Engineer: How does a binder grip a surface that mixes acidic side chains, which favor water or a countercharge, with aromatic ones, which favor burial? That is the problem posed by this PqqD family protein from Gammaproteobacteria, and our binder is a nanobody.

The target sequence is: MTYINQKRKEVRTIQIEQELMLHDPAVHKVYVLNPTAVCVWDLCDGKHTIEQMVAAVSTQFDNTAQADISEDVQQTLDWFSEYGLLEKKGS

The starting nanobody is: EVQLQASGGGLVQAGGSLRLSCAASRSLSRFKTMGWYRQAPGKQRELVASISRRDKINYPDSVKGRFAISRDNAENTVYLQMNSLKPEDTAVYYCNTETAGFGDFWGQGTQVTVSS

Analyst: All structures and binding effects here are predictions and may be mistaken. Numbering runs sequentially along each chain, without an antibody scheme. The target presents helical D68, E71, D72, Q75, W79 and E82, along with Y31 and V32 on a strand and N34 in a loop. The binder's CDR1 lies against Q75, W79 and E82, CDR2 faces the acids around E71, and CDR3 reaches N34 and the aromatics.

Engineer: Could R30M/R54F weaken the interaction with the target?

Analyst: Unlikely; it should strengthen it, so this becomes the baseline. In CDR1, M30 gives up arginine's salt bridge to target E82 but lies against D78, W79 and E82, keeping the backbone hydrogen bond to W79. In CDR2, F54 trades salt bridges with D68 and E71 for packing against E71. Binder F31 also gains contact with W79. Closer packing may outweigh the lost charge pairs, though neither mutation can be credited alone.

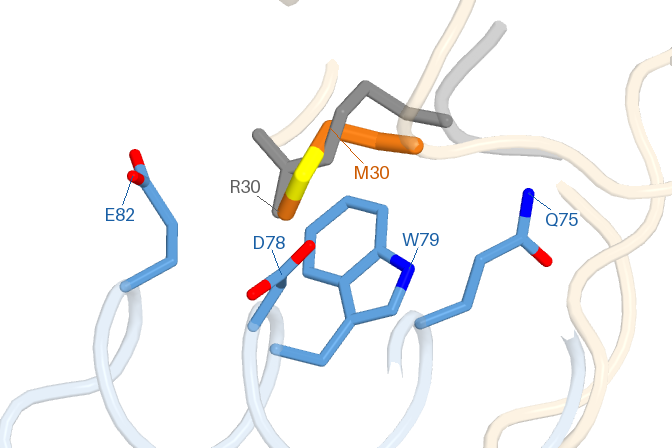
R30M near target Q75, D78, W79 and E82, with the old side chain gray, the new one orange and target residues blue. Throughout, dashed lines are the polar contacts of just the one model drawn; the description keeps to bonds found in a majority of the models.

Engineer: Does T99M improve complementarity at the interface?

Analyst: No, predicted binding worsens greatly. Binder T99 in CDR3 rests against target W79, and with methionine no reliable complex emerges. The longer side chain may not fit where compact threonine does.

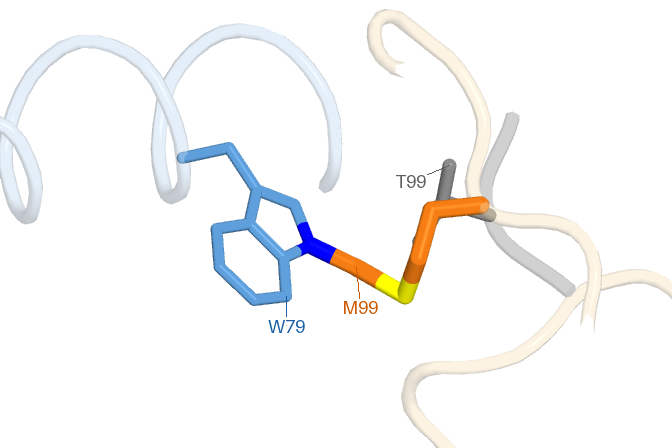
T99M beside target W79.

Engineer: Is binding diminished in the M30Q/E98A variant?

Analyst: Yes, sharply, in the prediction. Binder Q30 keeps its contacts with target W79 but loses D78 and E82, while binder F31 and F105 slip off W79. Position 98 in CDR3 has no stable target contact either way. Polar glutamine may pack less well, but E98A could also disturb the loop.

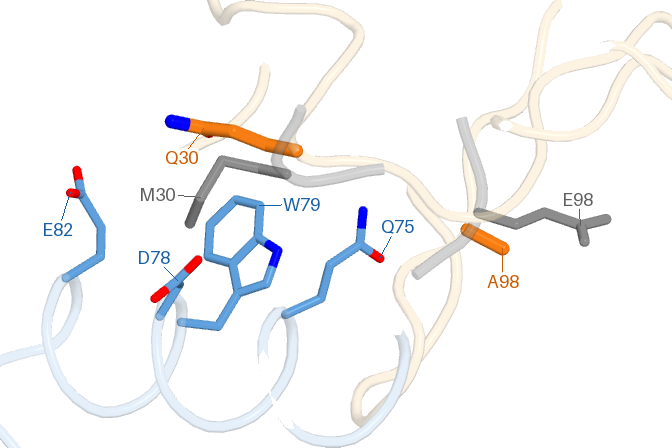
M30Q/E98A with target Q75, D78, W79 and E82.

Engineer: What consequence does A100T/F102M have for binding?

Analyst: It is expected to become much weaker, with no dependable binding mode. In the baseline's CDR3, A100 touches target D72 and hydrogen-bonds to N34 through its backbone, while F102 nestles among Y31, L33, W79, F80 and Y83. Losing that ring or crowding position 100 could be responsible.

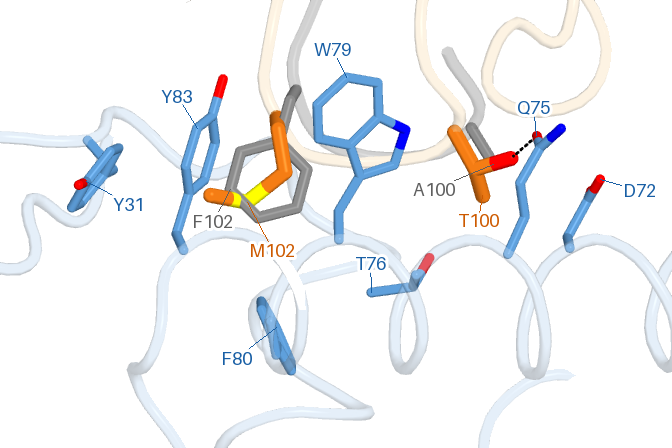
A100T/F102M amid target Y31, D72, W79, F80 and Y83.

Engineer: Is binding impaired by M30D/F54V?

Analyst: Yes, the prediction is severely impaired, and the binder cannot be placed with confidence. Aspartate brings negative charge to where M30 meets target D78 and E82, and valine shortens the side chain covering E71. Repulsion and lost packing are both plausible.

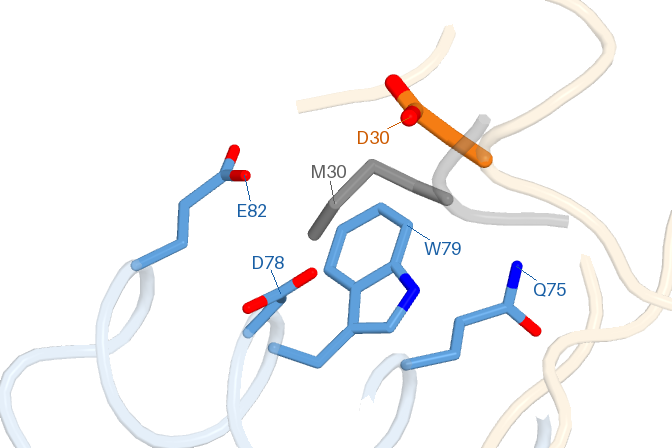
M30D near target Q75, D78, W79 and E82.

Engineer: Could F31I weaken the interaction?

Analyst: Yes, it likely weakens it greatly, leaving no trustworthy pose. Binder F31 in CDR1 leans on target W79 and makes a backbone hydrogen bond to Q75. Isoleucine is also hydrophobic, so the flat ring's shape probably matters, for the contact or for the loop's conformation.

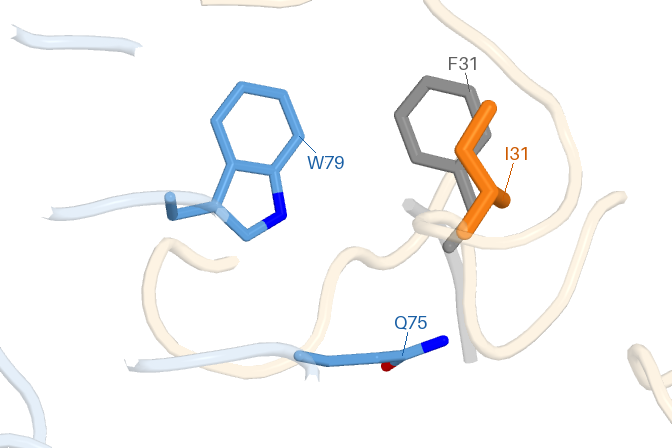
F31I, laid onto the baseline's pose, with target Q75 and W79.

Engineer: Does K32R/G101Y improve complementarity?

Analyst: No, computed binding is far worse, and the docking becomes uncertain. Binder K32 in CDR1 forms a salt bridge with target D72, and G101 in CDR3 bonds backbone to backbone with N34. Arginine preserves the charge, so tyrosine's bulk is my main suspect, though the two aren't separated.

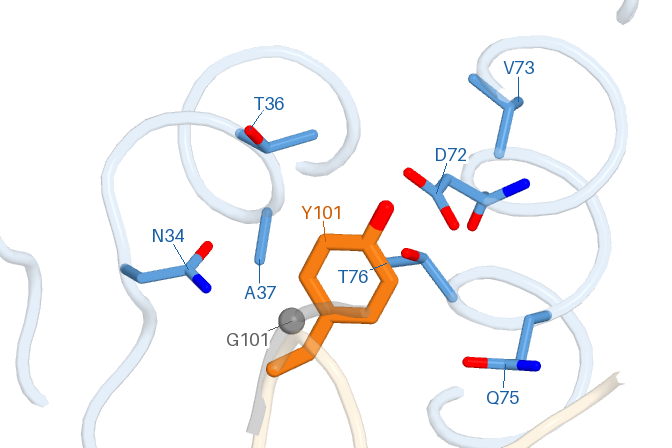
G101Y among target N34, A37, D72 and T76.

Engineer: Is binding diminished in the K32I/R53H/G101E variant?

Analyst: Yes, the model has it heavily diminished, without a credible complex. Binder K32 and CDR2's R53 both pair with target D72, and R53 also hydrogen-bonds to Q75 and the D68 backbone. Removing those positive charges while adding an acid at 101 probably suits this acidic surface poorly.

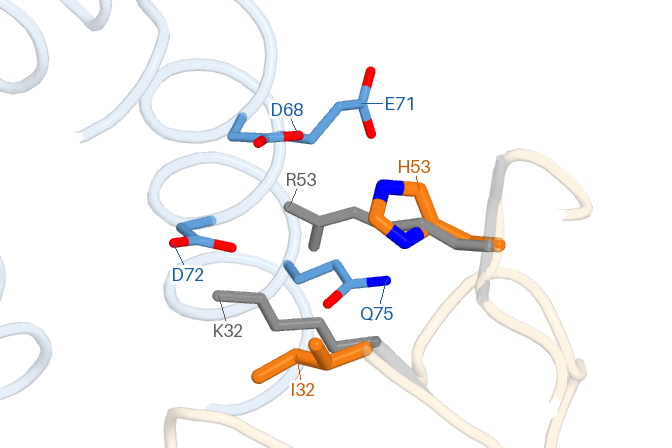
K32I and R53H, laid onto the baseline's pose, facing target D68, E71, D72 and Q75.

Engineer: What consequence does G101A have?

Analyst: Predicted binding becomes stronger, and the mutation joins the baseline. Binder A101 keeps the backbone bond to target N34 and adds contact with T76 and W79. Binder T99 and G103 gain backbone bonds to N34, although F105 leaves W79. The methyl group seems to fill a small space and may steady the loop.

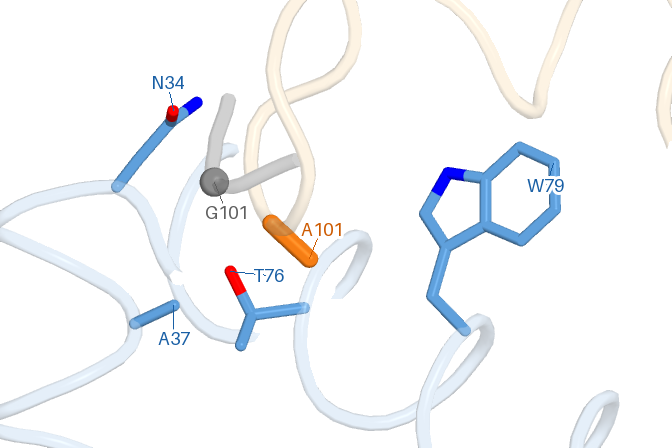
G101A with target N34, A37, T76 and W79.

Engineer: Is binding impaired by F102L/G103Y?

Analyst: Yes, badly by this prediction, which finds no convincing pose. Leucine removes binder F102's ring from its largely aromatic pocket, while tyrosine adds bulk where G103 bonds to target N34. Either could unseat CDR3.

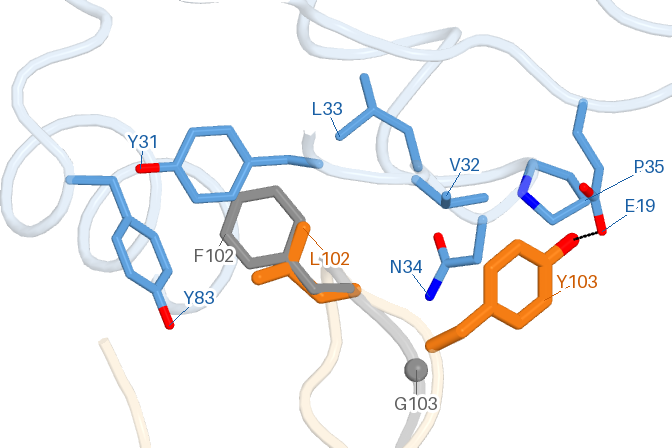
F102L/G103Y near target Y31, V32, L33, N34 and Y83.

Engineer: Could F54H/T99M/G103P weaken the interaction?

Analyst: Yes, it likely weakens it a great deal. Binder H54 gains a hydrogen bond to target E71 but loses D68. M99 still touches W79 and P103 meets V32, yet both positions lose their backbone bonds to N34, and binder F102 leaves F80. T99M's earlier showing makes it the leading suspect.

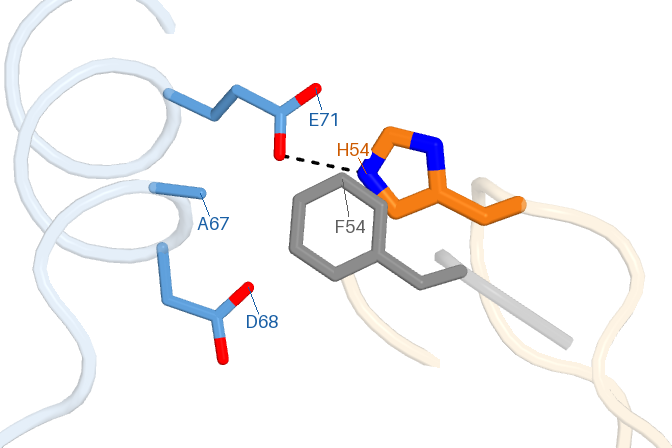
F54H beside target A67, D68 and E71.

Engineer: Does T99M alone improve complementarity on the current baseline?

Analyst: No, modelled binding again worsens greatly, with no reliable pose. Binder T99 now contributes a backbone bond to target N34 as well as contact with W79. Methionine faring badly on both baselines suggests that this position needs a compact side chain.

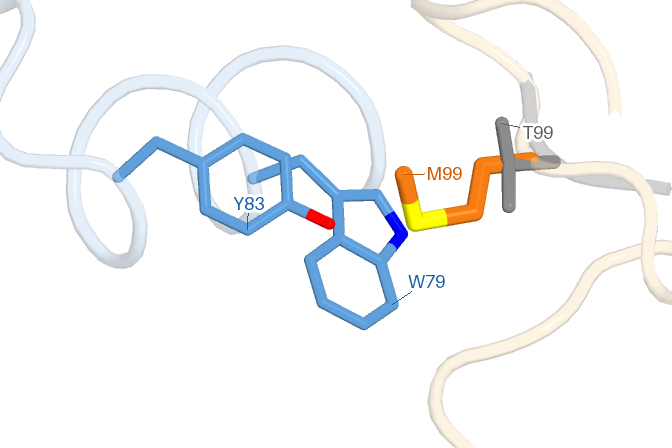
T99M near target W79 and Y83.

Engineer: Is binding diminished in the K32Y/R53K/A100Y variant?

Analyst: Yes, it is predicted to fall steeply, and no pose is secure. The binder's K32, R53 and A100 all meet target D72. Tyrosines remove a charge and add considerable bulk there, while lysine cannot reproduce arginine's spread of hydrogen bonds. Any of these could contribute.

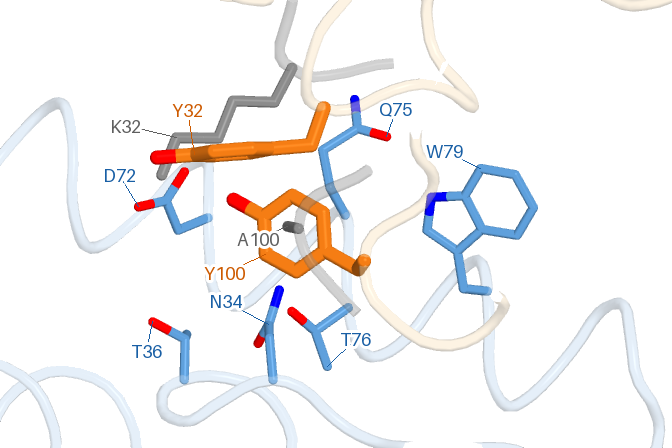
K32Y and A100Y around target N34, D72, Q75 and W79.

Engineer: What consequence does S29L have?

Analyst: Binding is expected to become weaker. This CDR1 position keeps its backbone bond to target Q75, and binder A100 even gains contact with Q75, so the contacts don't explain the loss. Leucine may simply leave a greasy side chain exposed.

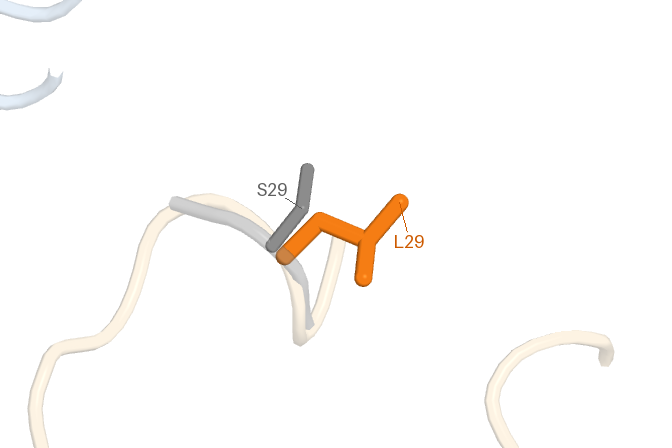
S29L, with no target residue close enough to be drawn.

Engineer: Is binding impaired by R26H/I57L/G103P?

Analyst: Not at all; the prediction is enhanced, making this the baseline. In CDR1, H26 replaces the salt bridge to target E82 with a hydrogen bond and adds contact with W79. P103 trades its bond to N34 for contact with V32. Binder F102 gains a backbone bond to N34 as A100 loses its own, and F102 also leaves F80. Position 57 in CDR2 makes no lasting target contact. The added packing may help, but the credit cannot be divided.

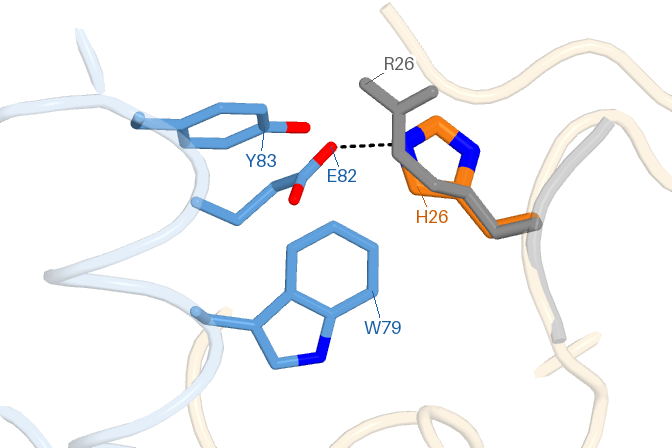
R26H beside target W79, E82 and Y83.

Engineer: Could H26W/M30R weaken the interaction?

Analyst: Yes, it likely weakens it. Binder W26 touches target W79 but loses E82. R30 regains its salt bridge to E82, yet gives up the D78 contact and the backbone bond to W79. Binder V2 and F31 also come away from W79, and F31 loses its bond to Q75. The restored charge pair apparently cannot offset this looser fit.

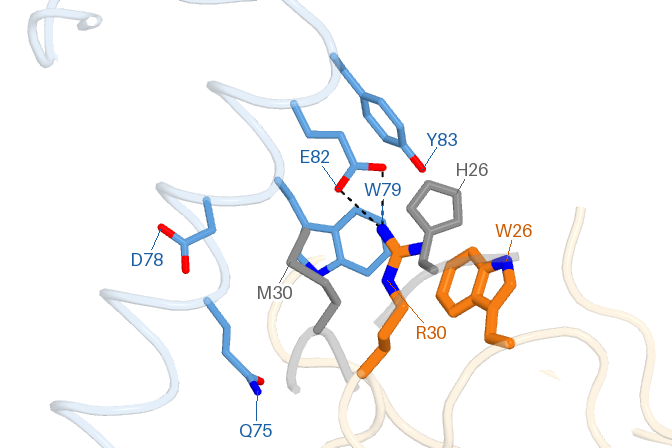
H26W/M30R with target Q75, D78, W79, E82 and Y83.

Engineer: Does F54H on its own improve complementarity?

Analyst: No, predicted binding is essentially unchanged, so F54 stays. Histidine exchanges packing against target D68 and E71 for a hydrogen bond to E71. Binder R53 gains a salt bridge to E71 but packs less against Q75. These trades seem to cancel, which suggests F54H was not the main problem when combined with T99M.

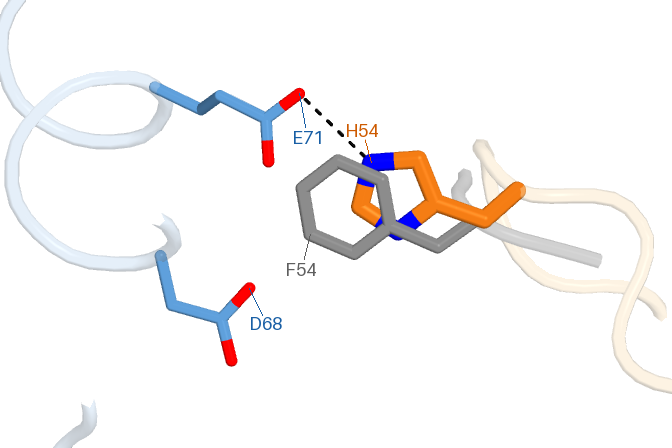
F54H facing target D68 and E71.

Engineer: Is binding diminished in the P103T variant?

Analyst: Yes, greatly diminished in the model. Binder T103 keeps contact with target V32 and adds a backbone bond to it, and A100 and A101 gain contacts too. However, binder M30 loses D78 and E82, and F31 loses its bond to Q75. Without proline's constraint, CDR3 may settle differently at CDR1's expense, though the contacts only partly explain so large a drop.

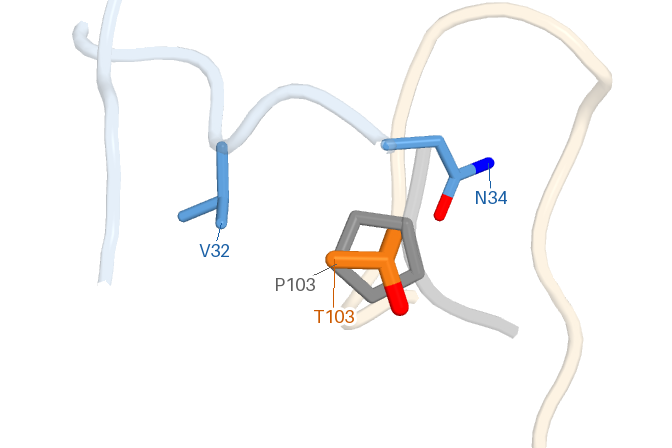
P103T beside target V32 and N34.

Engineer: Which design comes out best overall?

Analyst: The one carrying R26H/R30M/R54F/I57L/G101A/G103P, which is predicted to bind far better than the start, with a confidently modelled interface.

Its sequence is: EVQLQASGGGLVQAGGSLRLSCAASHSLSMFKTMGWYRQAPGKQRELVASISRFDKLNYPDSVKGRFAISRDNAENTVYLQMNSLKPEDTAVYYCNTETAAFPDFWGQGTQVTVSS

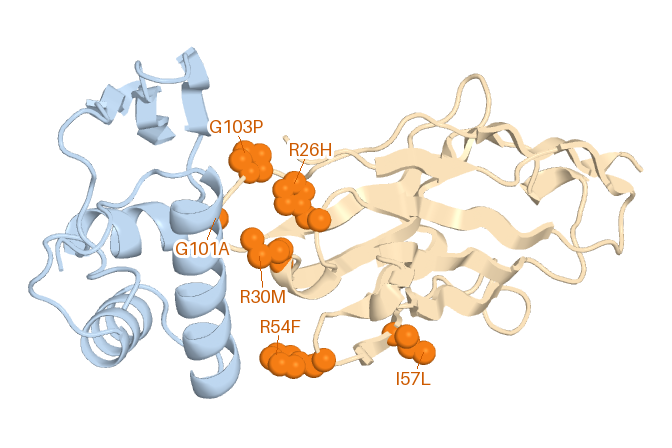
The whole final complex, with the target pale blue, the binder pale orange and side chains that differ from the start as orange spheres.

Engineer: What does this target want from a binder?

Analyst: The predictions favor close packing around target W79, supplied by the binder's V2, H26, M30, F31, T99, A101 and F102. They support an aromatic ring at 31, compact threonine at 99 and alanine over glycine at 101. Proline at 103 suits the contact with target V32, with the CDR3 backbone bonding to N34 nearby. The best design also keeps small A100, aromatic F102 in its pocket, and positive K32 and R53 against target D72, although those positions change only in combinations.

Not every target acid seems to need a countercharge. The favored design meets E82 with histidine and methionine, and either phenylalanine or histidine at 54 serves against E71. The predictions argue against leucine at 29, isoleucine at 31, methionine at 99 and threonine at 103. More tentatively, they discourage adding acids opposite the acidic helix or bulky side chains at 100, 101 and 103.